Target, an oxidoreductase (possibly one domain) from an unclassified Alistipes: MKQAVVIGATSGIGRSLALKLVAAGWRVGVVGRREALLRELKERYPTAFSYAAVDIAQPAACLNALSDLVERMGGMHLCVVCAGTGELNPSLDFTLEEPSILTNVRGWTAVVDWAYNYFEGRGGGDLAVVTSIGGLRGSASAPAYNASKAYQINYVEGLCQRSVQSASNVRIMEIRPGLVDTAMAKGSGLFWVMPVDRVANQALNALLKGRRLIVVTRRWLIVGWILRILPQFLYLRL

Starting binder, a nanobody: QVQLQESGGGLVQPGGSLRLSCAASGTLLRSLLMGWYRQAPGKERELVASILIFGFADYAESVEGRFTISRDNVKNTLYLQMNSLKPEDTAMYYCRDVELGSWGQGTQVTVSS

The predicted pose of the binder on its target:
Amino acid sequence: MKQAVVIGATSGIGRSLALKLVAAGWRVGVVGRREALLRELKERYPTAFSYAAVDIAQPAACLNALSDLVERMGGMHLCVVCAGTGELNPSLDFTLEEPSILTNVRGWTAVVDWAYNYFEGRGGGDLAVVTSIGGLRGSASAPAYNASKAYQINYVEGLCQRSVQSASNVRIMEIRPGLVDTAMAKGSGLFWVMPVDRVANQALNALLKGRRLIVVTRRWLIVGWILRILPQFLYLRL
Amino acid sequence: QVQLQESGGGLVQPGGSLRLSCAASGTLLRSLLMGWYRQAPGKERELVASILIFGFADYAESVEGRFTISRDNVKNTLYLQMNSLKPEDTAMYYCRDVELGSWGQGTQVTVSS
Repeated sequence: MKQAVVIGATSGIGRSLALKLVAAGWRVGVVGRREALLRELKERYPTAFSYAAVDIAQPAACLNALSDLVERMGGMHLCVVCAGTGELNPSLDFTLEEPSILTNVRGWTAVVDWAYNYFEGRGGGDLAVVTSIGGLRGSASAPAYNASKAYQINYVEGLCQRSVQSASNVRIMEIRPGLVDTAMAKGSGLFWVMPVDRVANQALNALLKGRRLIVVTRRWLIVGWILRILPQFLYLRL
Repeated sequence: QVQLQESGGGLVQPGGSLRLSCAASGTLLRSLLMGWYRQAPGKERELVASILIFGFADYAESVEGRFTISRDNVKNTLYLQMNSLKPEDTAMYYCRDVELGSWGQGTQVTVSS
């Protein structure tokens, strides 16, 4: 039986992925700040879920909780890092930006390094991270959020290079969503915006096939290409 | 949490038109993807129109051909032009950044039969 840990599992893509992994026969450790939501998952599927209630913005406590969780589960074959936060920041108020930095950069790095080292030390495993197409260019409305996602994209490429150069069996997979409306339950007819459930299905299928990068949905590949090639002088005018 | 200011709602007869406005300071309305949502009583919120930063618009099937989303970069205002209104369009309407936006108070649109 395969074991997975999903970090950021109380809402959005992470929660949906955790439920779908259980449906696919995995035992899943779910991690997040909101213990009541984690306990609800455990109570609904008591043999399939284990949990740890911890904030990745506090890395020392988080890494201790993760090590304990993996020990209680008897190991880990897949680690999915979905945790993230962001806010619009029209005033460049640092108090609105600091949570993105602490969660999406500092805590995220500690968790990703821990997972990589865990898998490298155990002869392999799969590390998947959820980034964002927003990390491809800066945002006037949410500079810290977009910058933090650019950090993650760049960091993951470095870990991929590390894995290849060391001939490790650590497989690193990037799930790069386009914009997902986590509040949307209906309106599945929009071309650009998909329900969380569909995004999680595509991510799961790619994870099971071992793909290194998946942009979800594929139509967001077009937006990604435009963002990468658009000259700065045009981008700044948008 | 930063909220956008919705306005322009009201009471209208079937077949009528309204133009909703969404205003904010600064660059909030130039996010990669902005959306107009609605929530009818007893129902979940739904995204009815969206606009990419590049200007491409997308619509829910129930409003396509009747609603038009647009952005005025000079006034820093997002609009939803609603034509041929039906009683089914009665809802509280909200605008926000699809990924990071919070919900404002919204503006009520009522289409009485």

The site combines helical target residues, including Y145, W220 and I226, with loops bearing L88, L179, D181 and W192. Numbering runs sequentially along each chain, with no antibody scheme. All structures and effects here come from prediction, and no binding was measured. Mutations are always in the binder, made on the working design, the best so far.

Q: Evaluate R30->G + L33->G: is the predicted binding better, worse or equivalent?

A: Better. In CDR1, R30 gives up a hydrogen bond to the target's L238 backbone, and L33 its packing against target L179, V193 and W220. Binder L32 now reaches target I133, F56 meets target W192, and E99 bonds to target S132. The glycines may let the loops settle differently. Both carry forward.

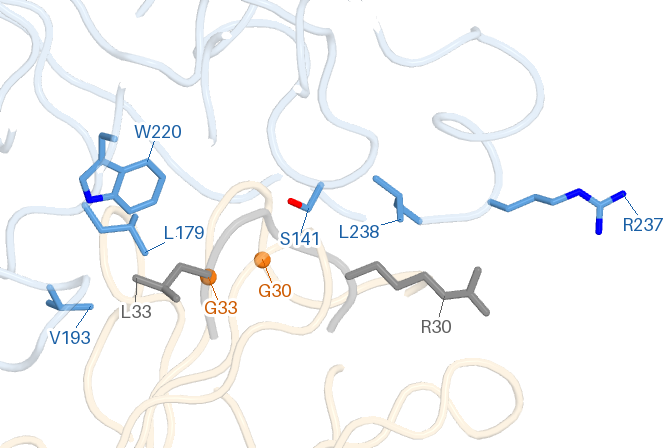
R30->G + L33->G near target S141, L179, W220 and L238, with old side chains gray, new ones orange and target residues blue. Each close-up shows one of several predicted models, with close polar atoms joined by dashes; the text follows the consensus of the predictions, so the two can differ.

Q: Is G30->R + L100->T predicted to bind more strongly or more weakly than the working design?

A: More weakly. R30 regains its bond to target L238, but in CDR3, T100 touches target E87 in place of G86, L88 and Y145. Binder E99 also loses its bonds to target S132 and Y145. Threonine may be too short and polar for this patch.

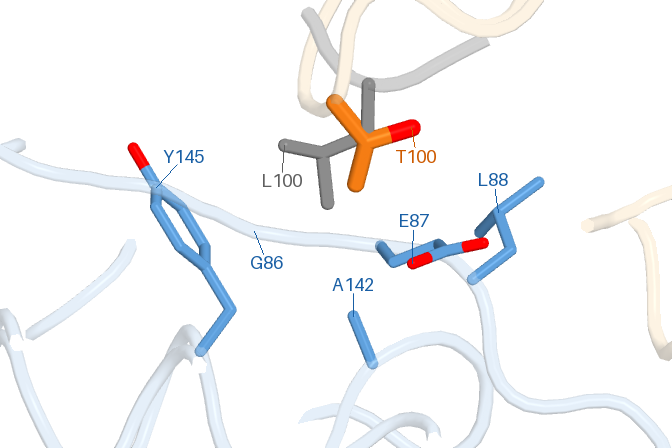
L100->T beside target G86, E87, L88 and Y145.

Q: Could you tell me whether F54->Y + G101->A improves predicted affinity?

A: No, it drops sharply. In CDR2, Y54 bonds to the target's L227 backbone but loses target V223, while A101 loses glycine's faint contact with target L88. A hydroxyl may suit the greasy patch poorly, or alanine may strain CDR3.

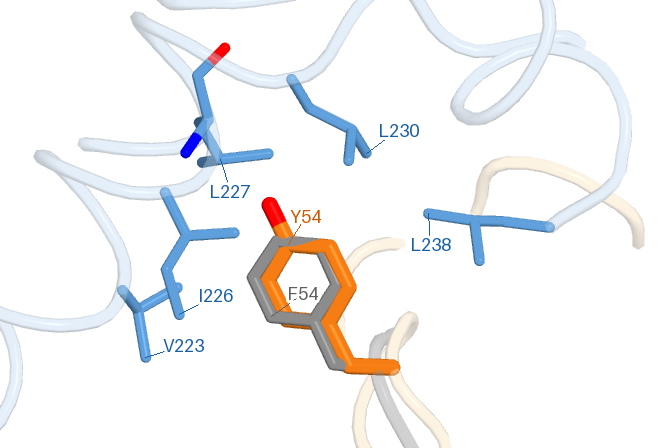
F54->Y among target V223, I226, L227 and L238.

Q: Say we engineer in S31->Q + L100->R. Does the model give a gain, a loss or no real change in binding?

A: A large loss. Q31 in CDR1 bonds to target Y235 and R100 to target N146, but position 100 leaves target G86 and Y145. The new hydrogen bonds may not repay putting a charge where leucine packed.

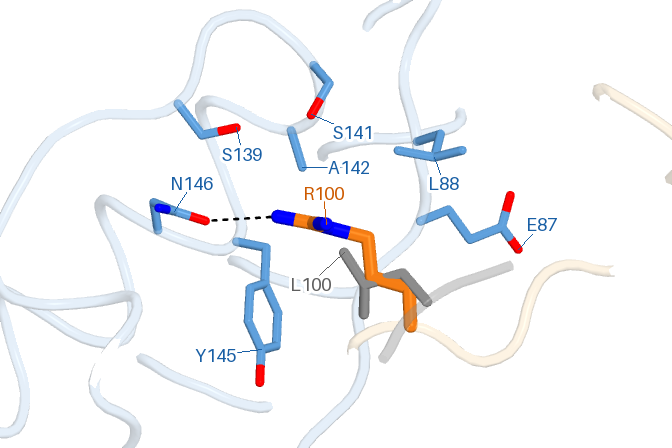
L100->R near target E87, L88, Y145 and N146.

Q: Evaluate S50->G + L100->M: better, worse or equivalent in predicted binding?

A: Equivalent, so the working design stays. S50 in CDR2 only grazes the target, leaving little to lose. M100 keeps target G86 and Y145 and trades L88 for E87 and A142, suggesting that another nonpolar side chain can serve here.

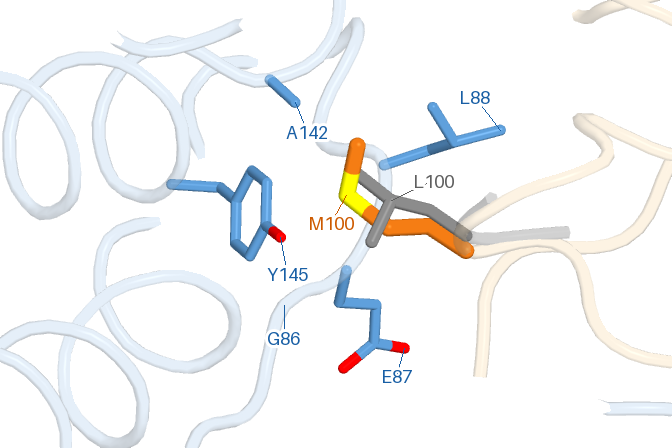
L100->M beside target G86, E87, A142 and Y145.

Q: Is L32->I + E99->Q a stronger or weaker predicted binder than the working design?

A: Weaker. I32 keeps target L179 but exchanges I133 and G134 for W220. The uncharged Q99 still rests on target Y145, but bonds to N146 instead of S132 and Y145. Either the altered branching or the rearranged bonds could be responsible.

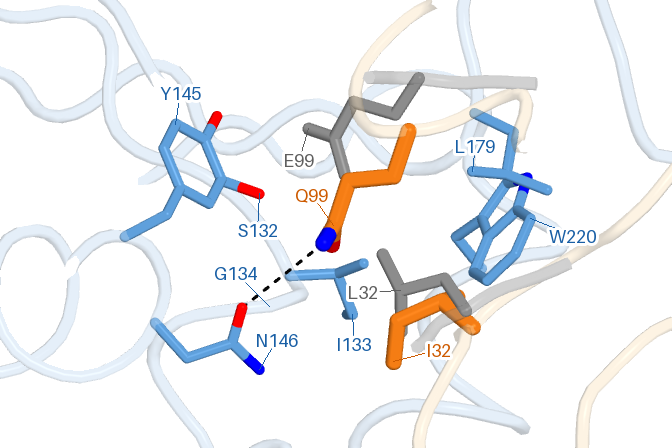
L32->I + E99->Q near target S132, I133, Y145, N146 and L179.

Q: Can you say whether I53->V + D97->S raises predicted affinity?

A: No, it falls. V53 in CDR2 still meets target L238, and S97 in CDR3 still meets target L88. Binder E99 loses its bond to target Y145, but the contacts offer no clear explanation.

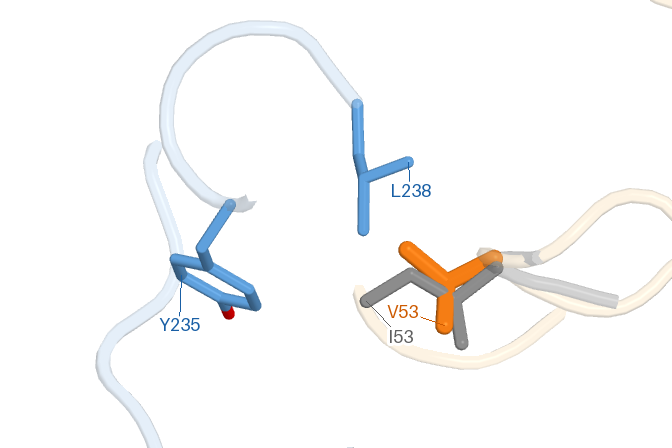
I53->V beside target Y235 and L238.

Q: Suppose we introduce S50->W + L52->W. Predicted gain, loss or no real change?

A: A large loss, and the model cannot place the binder reliably. In the working design, S50 lies near target L190 and V193, and L52 rests against target W192 and W220. Two tryptophans probably overfill this space.

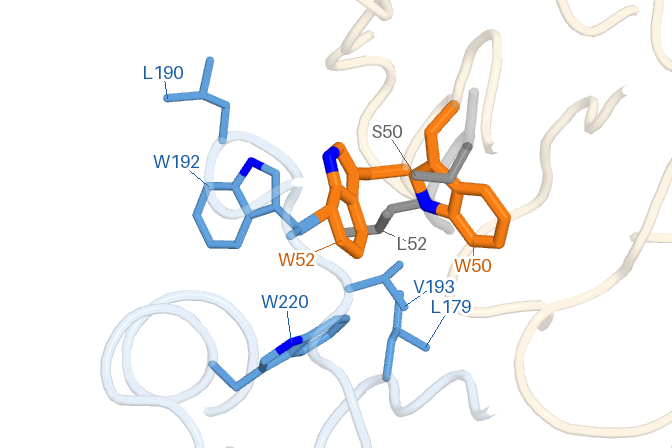
S50->W + L52->W near target L190, W192, V193 and W220.

Q: Evaluate D58->A + L100->T: is the expected binding better, worse or equivalent?

A: Worse. D58 in CDR2 lies along target L190 to W192 and hydrogen-bonds to the backbone of F191 and W192, which alanine's methyl cannot do. T100 again loses target G86 and L88, so both mutations may contribute.

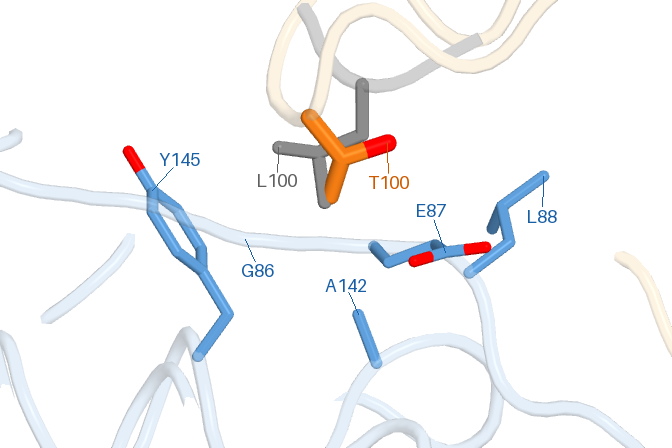
L100->T near target G86, E87, L88 and Y145.

Q: Should D58->E + E99->K bind more strongly or more weakly than the working design, by prediction?

A: Far more weakly, with no trustworthy binding arrangement. Glutamate may be too long for the backbone bonds D58 makes, and lysine reverses the charge beside target S132 and Y145.

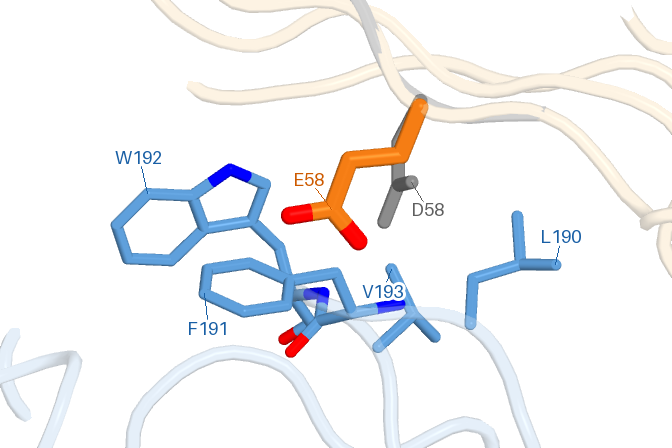
D58->E laid onto the working design's pose, beside target L190, F191 and W192.

Q: Could you tell me whether S50->K + L52->I improves computed affinity?

A: No, it drops steeply, and the binder's position becomes uncertain. Lysine would bring a long, charged chain toward the nonpolar target residues L190 and V193. Isoleucine's early branch might also fit poorly against target W192 and W220.

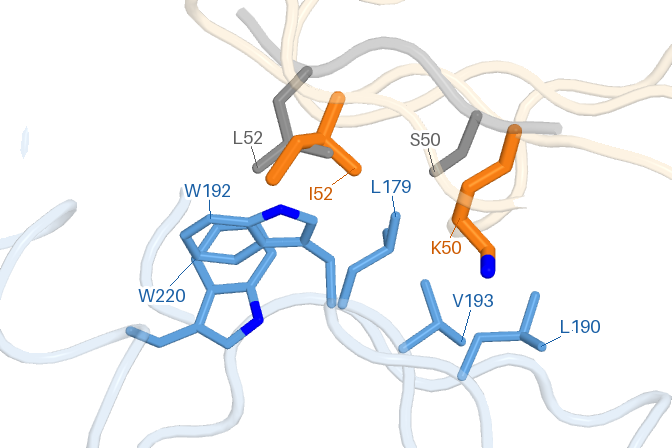
S50->K + L52->I near target L190, W192, V193 and W220.

Q: Say we make D58->L + L100->W. Is a gain, a loss or no real change predicted?

A: A large loss, with no dependable model of the complex. Leucine cannot supply D58's hydrogen bonds, and tryptophan may be too bulky beside target L88 and Y145.

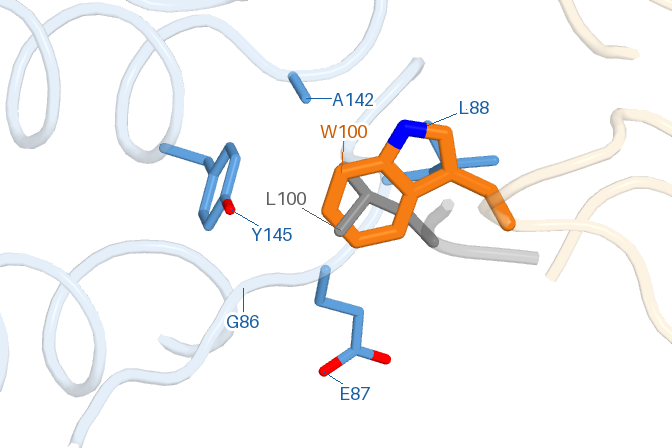
L100->W near target G86, L88 and Y145.

Q: Evaluate G26->F + F56->W: better, worse or equivalent as a predicted binder?

A: Better. Where G26 in CDR1 only brushes target P90, F26 covers L88, P90 and S141. W56 in CDR2 keeps target W192 and extends to I226. Binder T27 and L29 also pick up target A140 and L238, respectively. Both rings plausibly bury more nonpolar surface, though their shares cannot be separated. Both join the working design.

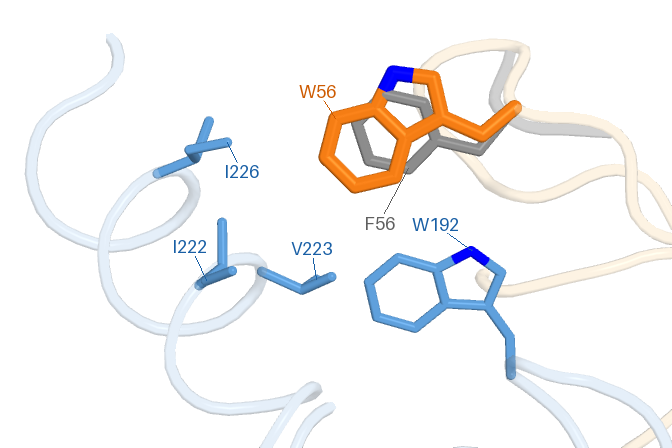
F56->W beside target W192 and I226.

Q: Is G33->L + W56->L predicted to be stronger or weaker than the working design?

A: Much weaker. L33 recovers target L179 and V193, but binder L32 loses target I133, and L56 has no lasting contact with the target. Leucine probably lacks the reach to span target W192 and I226, and refilling position 33 may displace its neighbor.

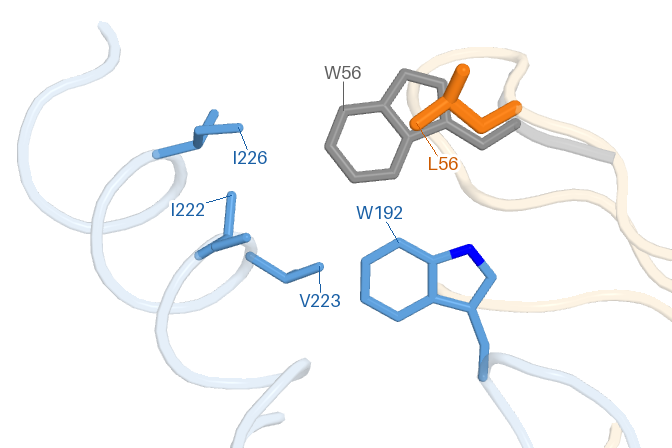
W56->L near target W192 and I226.

Q: Can you say whether Y59->W + L100->F improves modelled affinity?

A: No, it holds about steady, and neither mutation is kept. Position 59 in CDR2 only skims target L190 with either ring. F100 retains leucine's partners and adds target A142, while binder E99 loses target S132 and Y145, so the changes may offset each other.

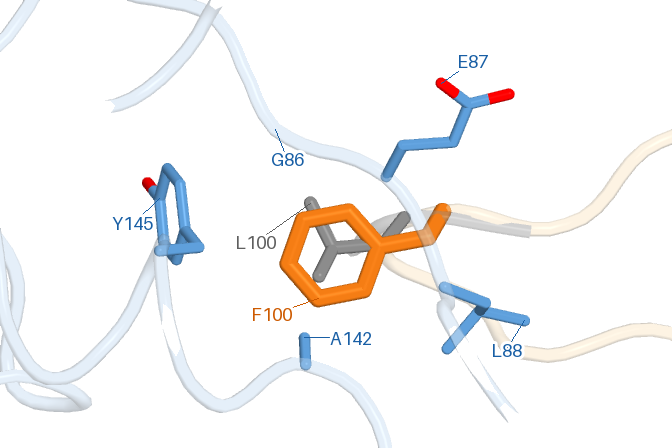
L100->F beside target G86, L88, A142 and Y145.

The best design overall is G26->F + R30->G + L33->G + F56->W, predicted to bind far better than the start, with moderate confidence in its interface: QVQLQESGGGLVQPGGSLRLSCAASFTLLGSLGMGWYRQAPGKERELVASILIFGWADYAESVEGRFTISRDNVKNTLYLQMNSLKPEDTAMYYCRDVELGSWGQGTQVTVSS

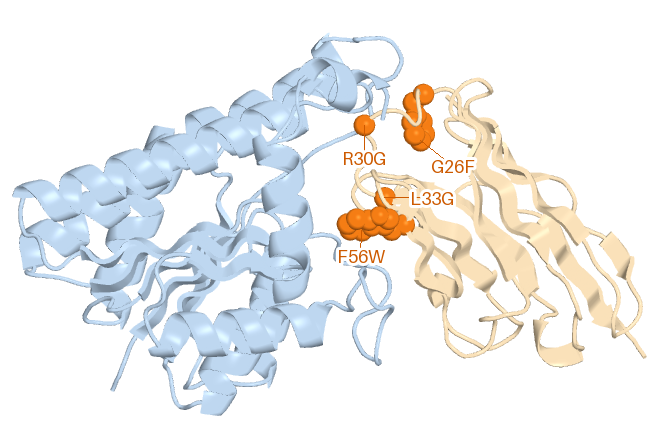
The final complex, with the target pale blue, the binder pale orange and side chains that differ from the start as orange spheres.

Since mutations came in pairs, single-position preferences are inferences. The predictions favor broad nonpolar coverage: binder F26 over target L88 and P90, L32 against target I133 and L179, L52 against target W192 and W220, F54 on the target helix bearing V223 to L227, and W56 across target W192 and I226. Binder position 100 suits leucine, methionine or phenylalanine beside target Y145, and the glycine pair at 30 and 33 is favored over the original side chains.

The polar anchors are binder D58, a short acid on the target's F191 and W192 backbone, and binder R96, whose salt bridge to target D181 remains untested. Binder E99 appears worth keeping, although its hydrogen bonds can be lost at little net cost.

The predictions argue against bulk or charge at binder position 50, replacing L52 or D58, shrinking 56, and polar residues or tryptophan at 100. They also discourage trading nonpolar packing for an extra hydrogen bond.